Researcher: The design is a 70-residue minibinder against 2-amino-4-hydroxy-6-hydroxymethyldihydropteridine diphosphokinase from Chloroflexota.

Target sequence: MIMSEIFLSLGSNIIKKEFWIKKAICNLSSFCKIDTISSFYYTAPEGFSNQPWFCNIVCRGMTQYNPFELLLKIKEIENTIGFKRPFINGPRTIDIDILFYESLQLSVPGLVIPHPNLDSRIFVLEPLLEVAPNFIHPTLKKSVLEISKLFKQSRVDKIRVDKRVYT

Starting binder: MKVNKMEAESLLRRAEKKVERFDYAEVYKEFEKVDLESLEKVYERAKREGYSEALLAIIKYVLEVKRKQQ

Modelled complex:
């Protein structure tokens, strides 16, 4: 059985968001061996928005499934955990994104690995940096630490990020 | 593109070998070329003839994408 290293981002911005993230981790654990989970990272919406705060984590694990099998299972989790909202276009209970699958570079409709926006999203970079500072991005050929430094150097304003230990 | 029985067998055998070599994008692109009606038959044949779950997942994903485009 060949096991492949993966990194996933999980996020929620609704009531009980930490509970929903934990529930998603529990579901992922039925088909992945999750061995590292970041702290919870909270990002405020921009200062002129009434949007709820986001809560995000990154986790590392091992899977026996290929990226397509993994994506299909992830979609099942998102649909199972997702609640029907009373309002059209309401926020989803949980979003699960594949950040890395080994050193694979894959780009097909609906499945792009490494995740195309991970180097521009503080709510992905901060938890990823906690989990895997030395992991090398297969396209950028830079460590997560190096990517984080470049991201921070390129920003004039910093987004406030609070964190709380995963328990 | 329509695919007959002999072409379906050849496609599935080649794709299974590529999955074993982790050539996932190539496998996706090969099935993407197949029209929806033919691909549904190819998928059912792959299930019946016991091709790997890894290959079945890729074909199923291609079918899902094509159905959304209809």
């Amino acid at each position: 059985m060949i096991m492949s290293e993966i990194f996933l981002s999980l996020g929620s911005n609704i009531i009980k968001k930490e509970f929903w993230i934990k529930k998603a981790i529990c579901n992922l654990s039925s088909f992945c061996k999750i061995d590292t989970i970041s702290s919870f990272y909270y990002t405020a919406p921009e200062g002129f928005s009434n949007q709820p705060w986001f809560c995000n984590i990154v986790c590392r694990g091992m899977t026996q499934y290929n990226p397509f099998e993994l994506l299909l299972k992830i979609k099942e989790i998102e649909n199972t955990i997702g609640f029907k909202r009373p309002f059209i276009n309401g926020p989803r209970t949980i979003d699960i994104d594949i950040l890395f699958y080994e050193s694979l570079q894959l780009s097909v409709p609906g499945l792009v690995i490494p995740h195309p926006n991970l180097d521009s999203r503080i709510f992905v970079l901060e938890p990823l940096l906690e989990v895997a500072p030395n992991f090398i991005h297969p396209t950028l050929k830079k460590s997560v630490l190096e990517i984080s430094k470049l991201f921070k150097q390129s920003r004039v304003d910093k987004i406030r990020v609070d964190k709380r230990v995963y328990t | 593109m329509k695919v007959n029985k002999m072409e379906a067998e050849s496609l599935l055998r080649r794709a299974e070998k590529k999955v074993e070599r982790f050539d996932y994008a190539e496998v996706y692109k090969e099935f993407e070329k197949v029209d929806l009606e033919s691909l549904e038959k190819v998928y059912e044949r792959a299930k019946r003839e016991g091709y790997s779950e890894a290959l079945l997942a890729i074909i199923k994903y291609v079918l899902e994408v094509k159905r959304k485009q209809q």

How does it sit?

Modeller: Every structure and binding outcome here is computed, with nothing measured. Two binder helices gather around target F68. From helix 2, Y24 lies against target N66, P67 and F68, while Y28 covers target F68, V108 and P109. From helix 4, A57 meets target F68 and E69, I58 rests on target F68, and A54 makes a backbone hydrogen bond to target N66. Binder Y61 contacts target F68 and L71 and hydrogen-bonds to the target backbone at P109 and G110.

Researcher: Would you keep or drop a mutant with Y28→V, E53→N and Y61→F?

Modeller: Drop it; predicted binding suffers. The shorter V28 no longer reaches target P109. F61 spreads onto target V108, G110 and L111, but lacks the hydroxyl for the backbone hydrogen bonds. Position 53, on helix 4, only grazes target E69 either way. No single substitution can be blamed.

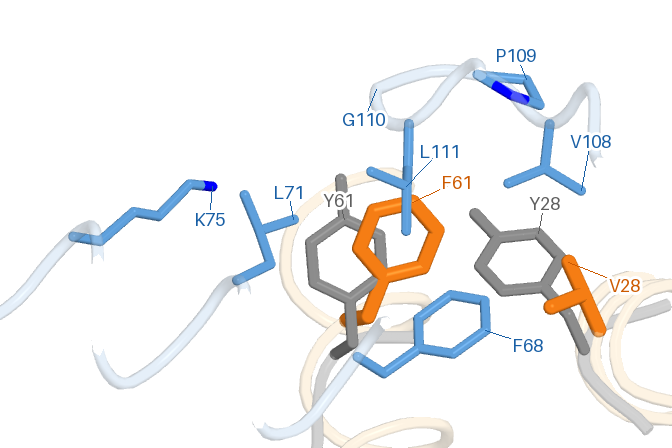
Y61→F and Y28→V near target F68, V108 and P109, with old side chains gray, new ones orange and target residues blue. Dashes in these pictures mark polar contacts in a single prediction; the description keeps to bonds found in a majority of the models.

Researcher: What do just E53→P and Y61→F do to affinity?

Modeller: They reduce predicted affinity. F61 again trades hydrogen bonds for packing, here against target P109, G110 and L111. P53 remains marginal to target E69, though proline could disturb its helix.

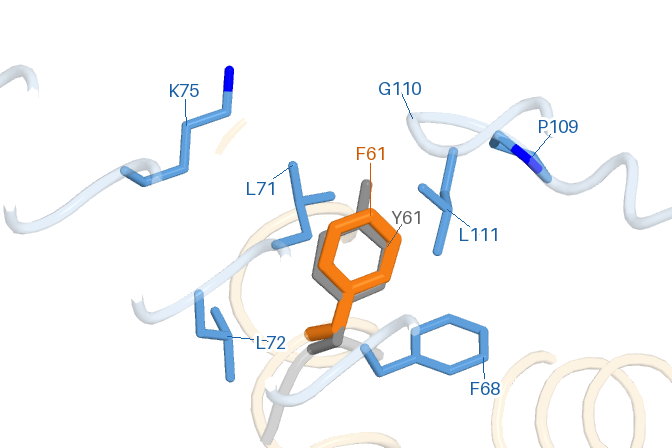
Y61→F beside target F68, L71, P109, G110 and L111.

Researcher: Would A54→V bind more weakly than the running best, or more strongly?

Modeller: More weakly, by prediction. The backbone hydrogen bond to target N66 disappears and the binder shifts, pulling Y24 off target N66 and P67, and A57 off target F68. A branched side chain probably crowds this close approach.

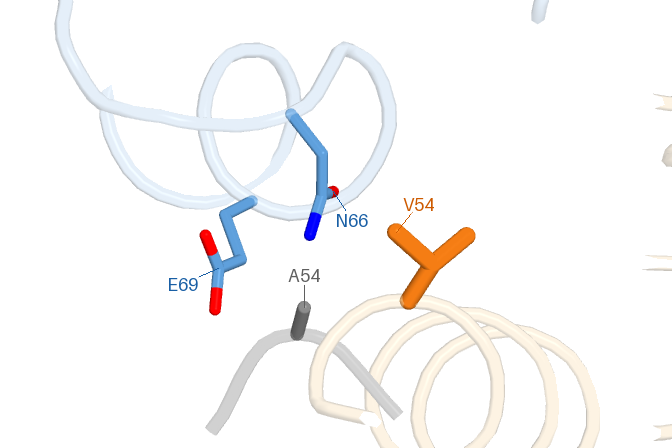
A54→V beside target N66 and E69.

Researcher: Is it correct that Y24→D with V65→I outperforms the running best?

Modeller: No, it is predicted to do far worse, with no reliable placement on the target. Aspartate puts a short, charged group where a ring covers target N66, P67 and F68. That seems the likelier cause, since V65, on helix 4, only brushes target P109.

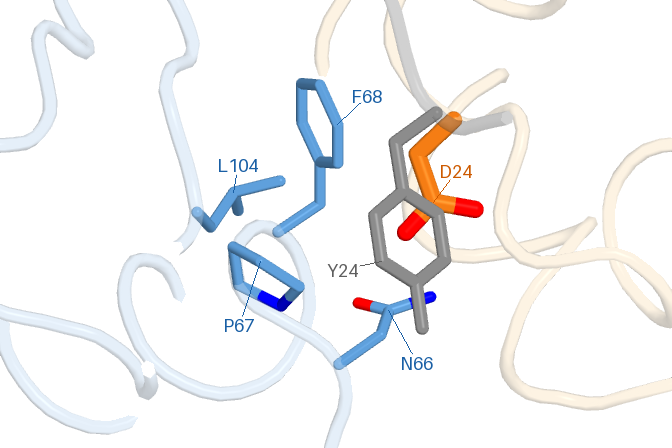
Y24→D with target N66, P67, F68 and L104.

Researcher: Would you keep I58→W?

Modeller: Drop it; modelled binding suffers badly. Isoleucine sits against target F68, amid the other interface residues, and the mutant finds no convincing pose. Tryptophan may simply be too large for that space.

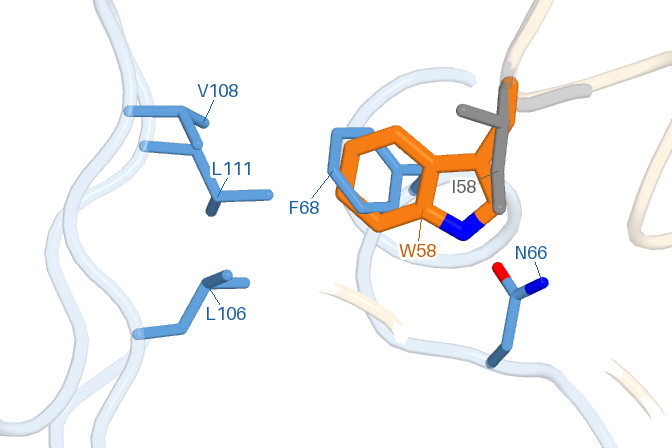
I58→W laid onto the earlier design's pose, near target F68, V108 and L111.

Researcher: How do Y24→P and I58→L affect affinity?

Modeller: They cut predicted affinity sharply, leaving the binder's position uncertain. Both original residues touch target F68. Proline removes a ring and may distort helix 2, while leucine changes the shape offered by helix 4; either could matter.

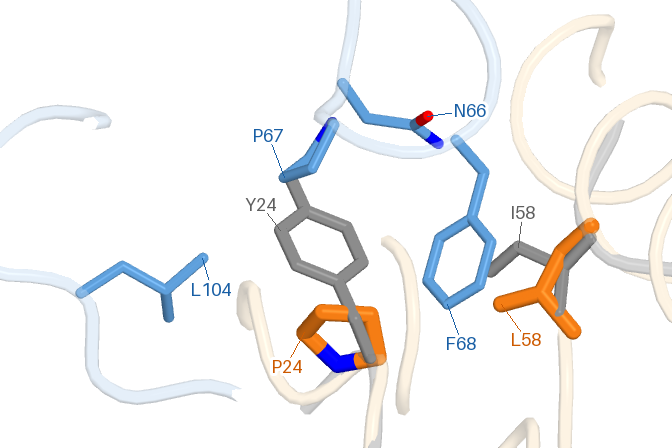
Y24→P and I58→L laid onto the earlier design's pose, near target N66, P67 and F68.

Researcher: Is binding weaker or stronger with A25→K and E53→A?

Modeller: Weaker, the prediction says. On helix 2, K25 settles against target L106, which alanine hardly reaches, and position 53 still skims target E69. These contacts don't explain the loss.

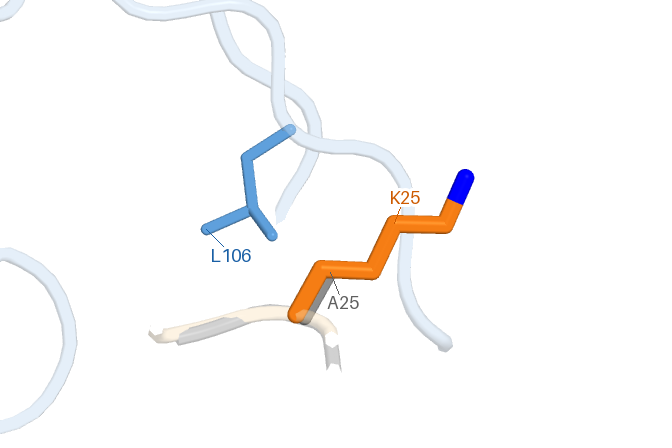
A25→K beside target L106.

Researcher: Is it fair to say E64→M outperforms the running best?

Modeller: Yes, it is predicted to bind better, and it becomes the running best. Glutamate at this helix 4 position scarcely touches target L72, whereas methionine packs against it. A flexible, nonpolar side chain plausibly suits that leucine better than a carboxylate does.

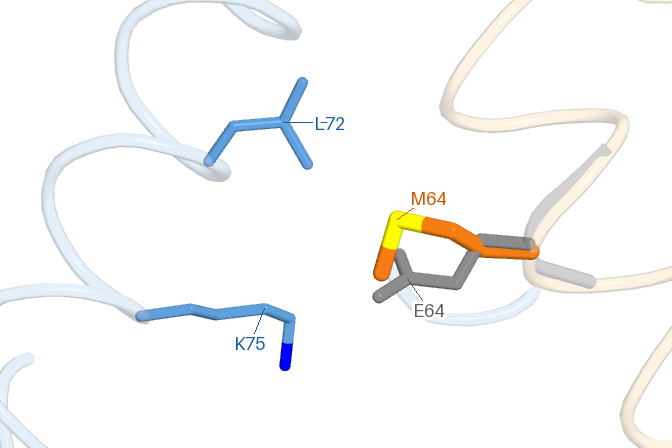
E64→M beside target L72 and K75.

Researcher: With M64 carried forward, would you keep or drop Y61→F alone?

Modeller: Drop it; computed binding suffers. Both rings contact target F68, L71 and G110. Phenylalanine adds target L111 but gives up the hydrogen bonds to the target backbone at P109 and G110. Here the hydroxyl appears to be worth more than the extra packing.

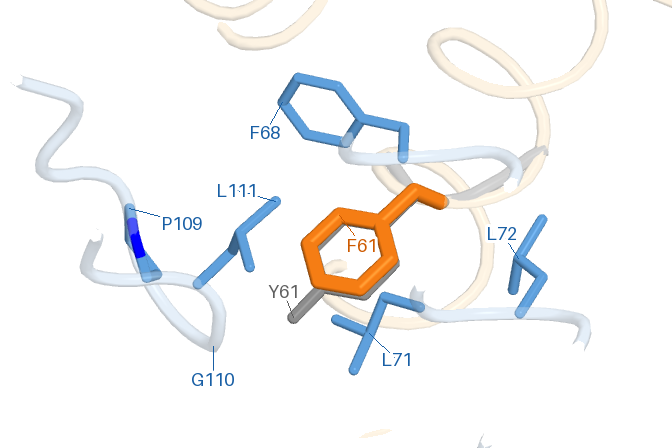
Y61→F among target F68, L71, P109, G110 and L111.

Researcher: What happens to affinity with Y24→K and K60→R?

Modeller: It is predicted to fall steeply, and no dependable pose emerges. In the running best, Y24 covers target L104 as well as N66, P67 and F68, a largely nonpolar patch that lysine probably suits poorly. K60, on helix 4, only grazes target L72, though its substitution could contribute.

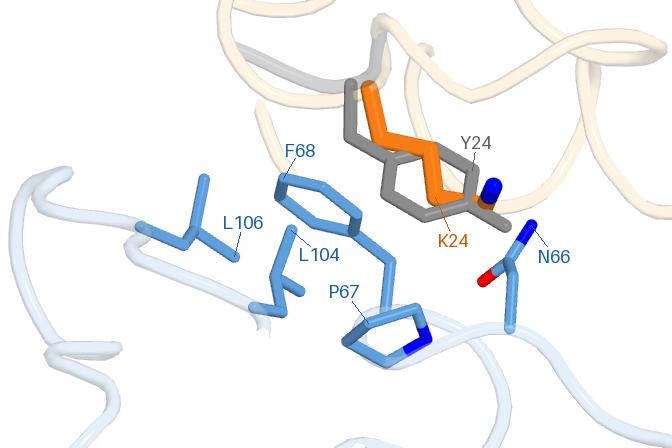
Y24→K with target N66, P67, F68 and L104.

Researcher: Would E53→N with Y61→F bind more weakly or more strongly?

Modeller: More weakly, as modelled. N53 stays at the fringe of target E69, and F61 again gains target L111 while losing both backbone hydrogen bonds. Neutralizing position 53 evidently doesn't make up for that.

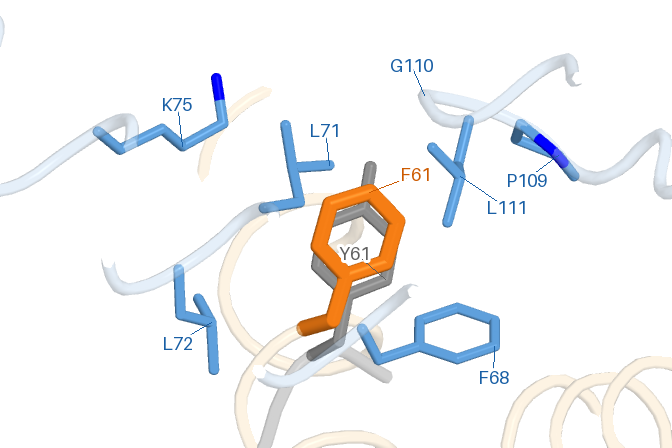
Y61→F near target F68, L71, P109, G110 and L111.

Researcher: Does Y24→H with K60→D outperform the running best?

Modeller: No, predicted performance is on par, so the running best stays. The binder sits differently, with H24 against target F68 and V108, and D60 making no lasting contact. Histidine may preserve some ring packing, but the changed pose means it isn't a like-for-like replacement.

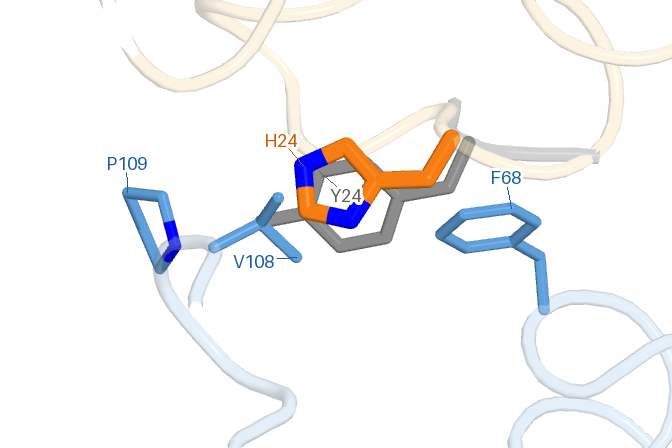
Y24→H near target F68, V108 and P109, with the old binder laid onto the new pose.

Researcher: Keep or drop Y28→E with A54→L?

Modeller: Drop it; predicted binding suffers severely, and the placement becomes unreliable. Glutamate would bring charge to nonpolar target F68, V108 and P109, while leucine would add bulk beside target N66. Both are plausible causes.

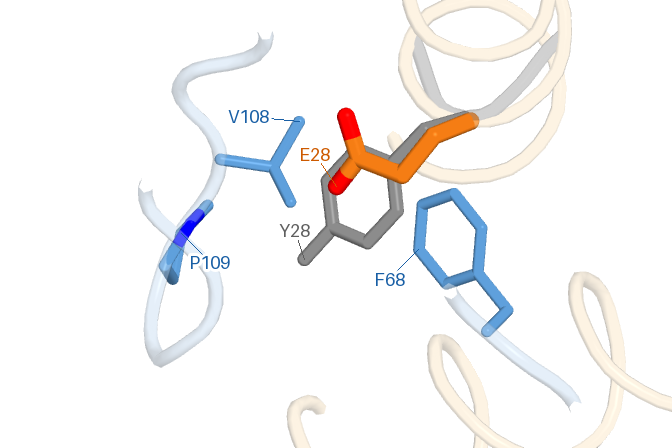
Y28→E laid onto the earlier design's pose, near target F68, V108 and P109.

Researcher: What do Y24→R and A54→M do to affinity?

Modeller: They greatly reduce expected affinity. With no trustworthy pose, I can only infer from the old contacts: arginine replaces the ring on target P67 and F68, and methionine may crowd the backbone hydrogen bond to target N66.

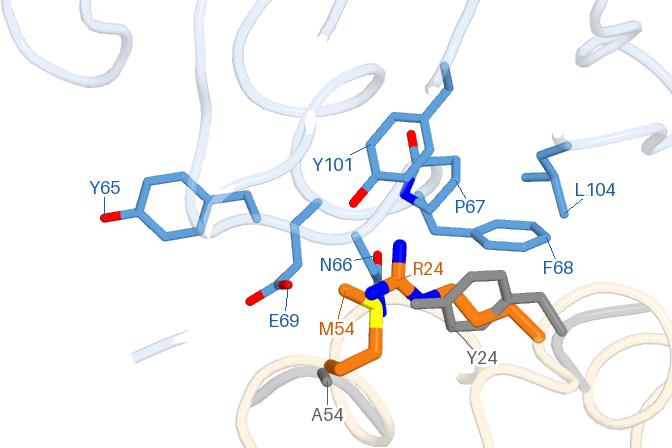
Y24→R and A54→M laid onto the earlier design's pose, near target N66, P67, F68 and L104.

Researcher: Would F22→R, E53→N and Y61→F together bind more weakly or more strongly?

Modeller: More strongly, by prediction, and all three enter the running best. F22, in a binder loop, only brushes target I2, whereas R22 forms a salt bridge with target E102. N53 still grazes target E69, and F61 makes its familiar exchange of hydrogen bonds for target L111. Those two substitutions lose ground on the same background without R22, so the gain points to arginine, probably through its charge pairing.

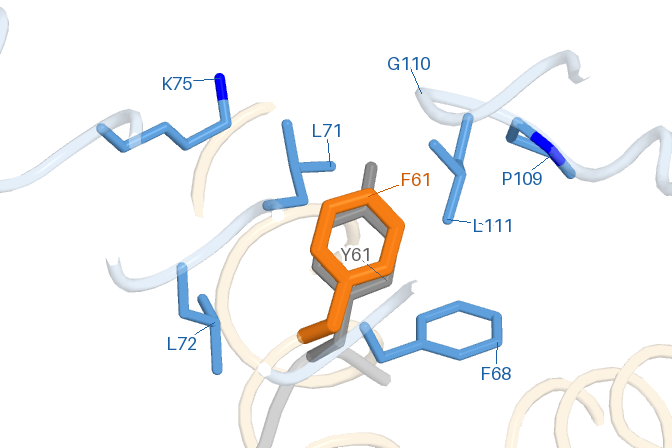
Y61→F alongside target F68, L71, G110 and L111.

Researcher: Is it correct that R22→E, Y28→F and N53→L improve on that design?

Modeller: No, the mutant is predicted to underperform by a wide margin. E22 loses the salt bridge and carries the same charge as target E102. F28 retains the packing on target F68, V108 and P109, but loses a hydrogen bond that Y28 now makes to the target backbone at P109. L53 remains peripheral. Both lost polar contacts may count.

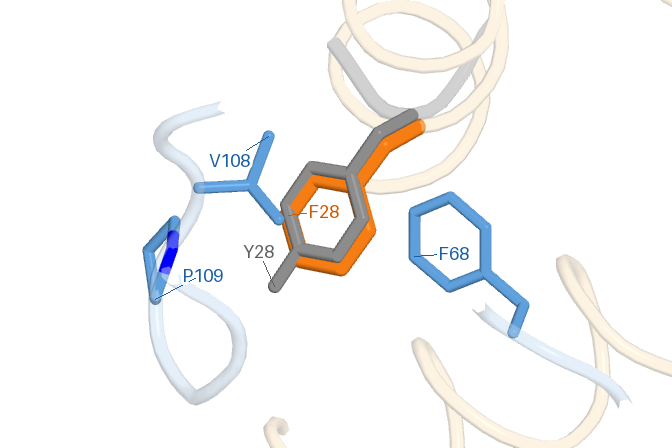
Y28→F beside target F68, V108 and P109.

Researcher: Would you keep a mutant with R22→F, A54→N and F61→T?

Modeller: Drop it; modelled binding suffers. The bridge to target E102 goes, and little T61 holds target F68 but not L71, G110 or L111. N54 does hydrogen-bond and pack with target N66, and binder V65 gains target P109. However, Y24 leaves target N66 and M64 leaves target L72, so the losses seem to outweigh the gains.

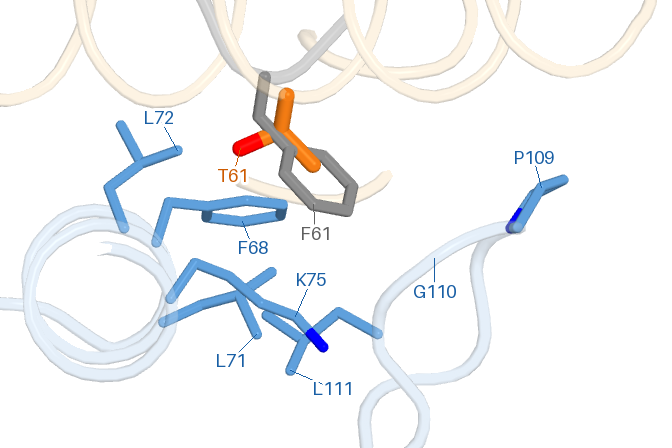
F61→T near target F68, L71, G110 and L111.

Researcher: How does affinity respond to R22→Y, Y24→F and M64→Q?

Modeller: It drops a long way in the prediction. Y22 exchanges the salt bridge for a faint touch on target I2, F24 loses target L104, and the more polar Q64 hardly reaches target L72. Binder F61 picks up target P109, apparently too little to compensate. The losses come together, so their shares are unknown.

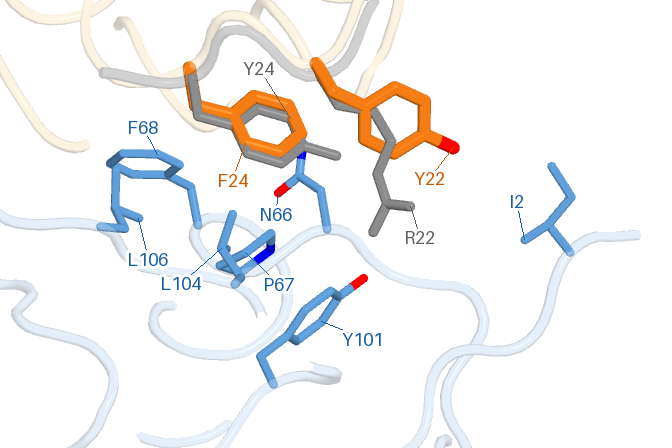
Y24→F and R22→Y near target I2, P67, F68 and L104.

Researcher: Would Y28→V with R45→L bind more weakly or more strongly than the running best?

Modeller: More strongly, as computed, so both are kept. V28 holds target F68 and V108 but gives up the packing and hydrogen bond at target P109. F61 gains target V108, perhaps because valine leaves room, while M64 comes off target L72. Position 45, on helix 3, has no persistent target contact before or after. The contacts don't fully explain the gain, and neither substitution can take sole credit.

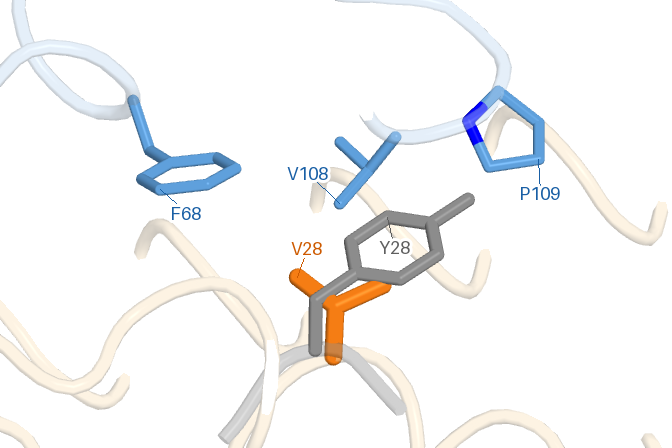
Y28→V beside target F68, V108 and P109.

Researcher: Which design is best overall?

Modeller: That last mutant, with this sequence: MKVNKMEAESLLRRAEKKVERRDYAEVVKEFEKVDLESLEKVYELAKREGYSNALLAIIKFVLMVKRKQQ

It carries F22→R, Y28→V, R45→L, E53→N, Y61→F and E64→M. It is predicted to bind far better than the start, with a confidently modelled interface.

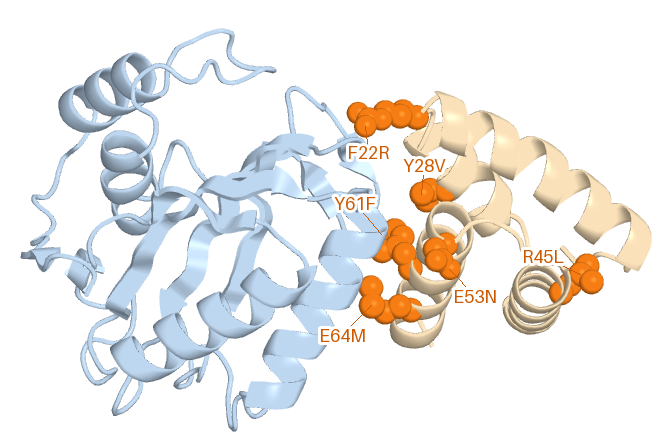
The final complex, with the target pale blue, the binder pale orange and side chains that differ from the start as orange spheres.

Researcher: What does this target want from a binder?

Modeller: The predictions favor a snug, largely nonpolar enclosure of target F68, built from binder Y24, V28, A57, I58 and F61. They favor a ring at 24, where tyrosine also reaches target P67 and L104, and a small residue at 54, where alanine allows the backbone hydrogen bond to target N66.

Positions 28 and 61 depend on context. V28 and F61 share target V108 in the final design, yet both also appear in a mutant predicted to be weaker than the start. An aromatic ring seems to suit 61, and tyrosine wins the only isolated comparison.

Around the edge, the predictions favor arginine at 22, facing target E102, and methionine over glutamate at 64. M64 ends up against target K75, with binder K60 covering target L72. Binder K68 lies close to the like-charged target K75, a possible repulsion that no mutant examines.

They argue against valine at 54 and tryptophan at 58. Less certainly, because the substitutions come in groups, they also disfavor charge or proline at 24, glutamate at 28, large nonpolar residues at 54, a small residue at 61, and giving up the salt bridge at 22.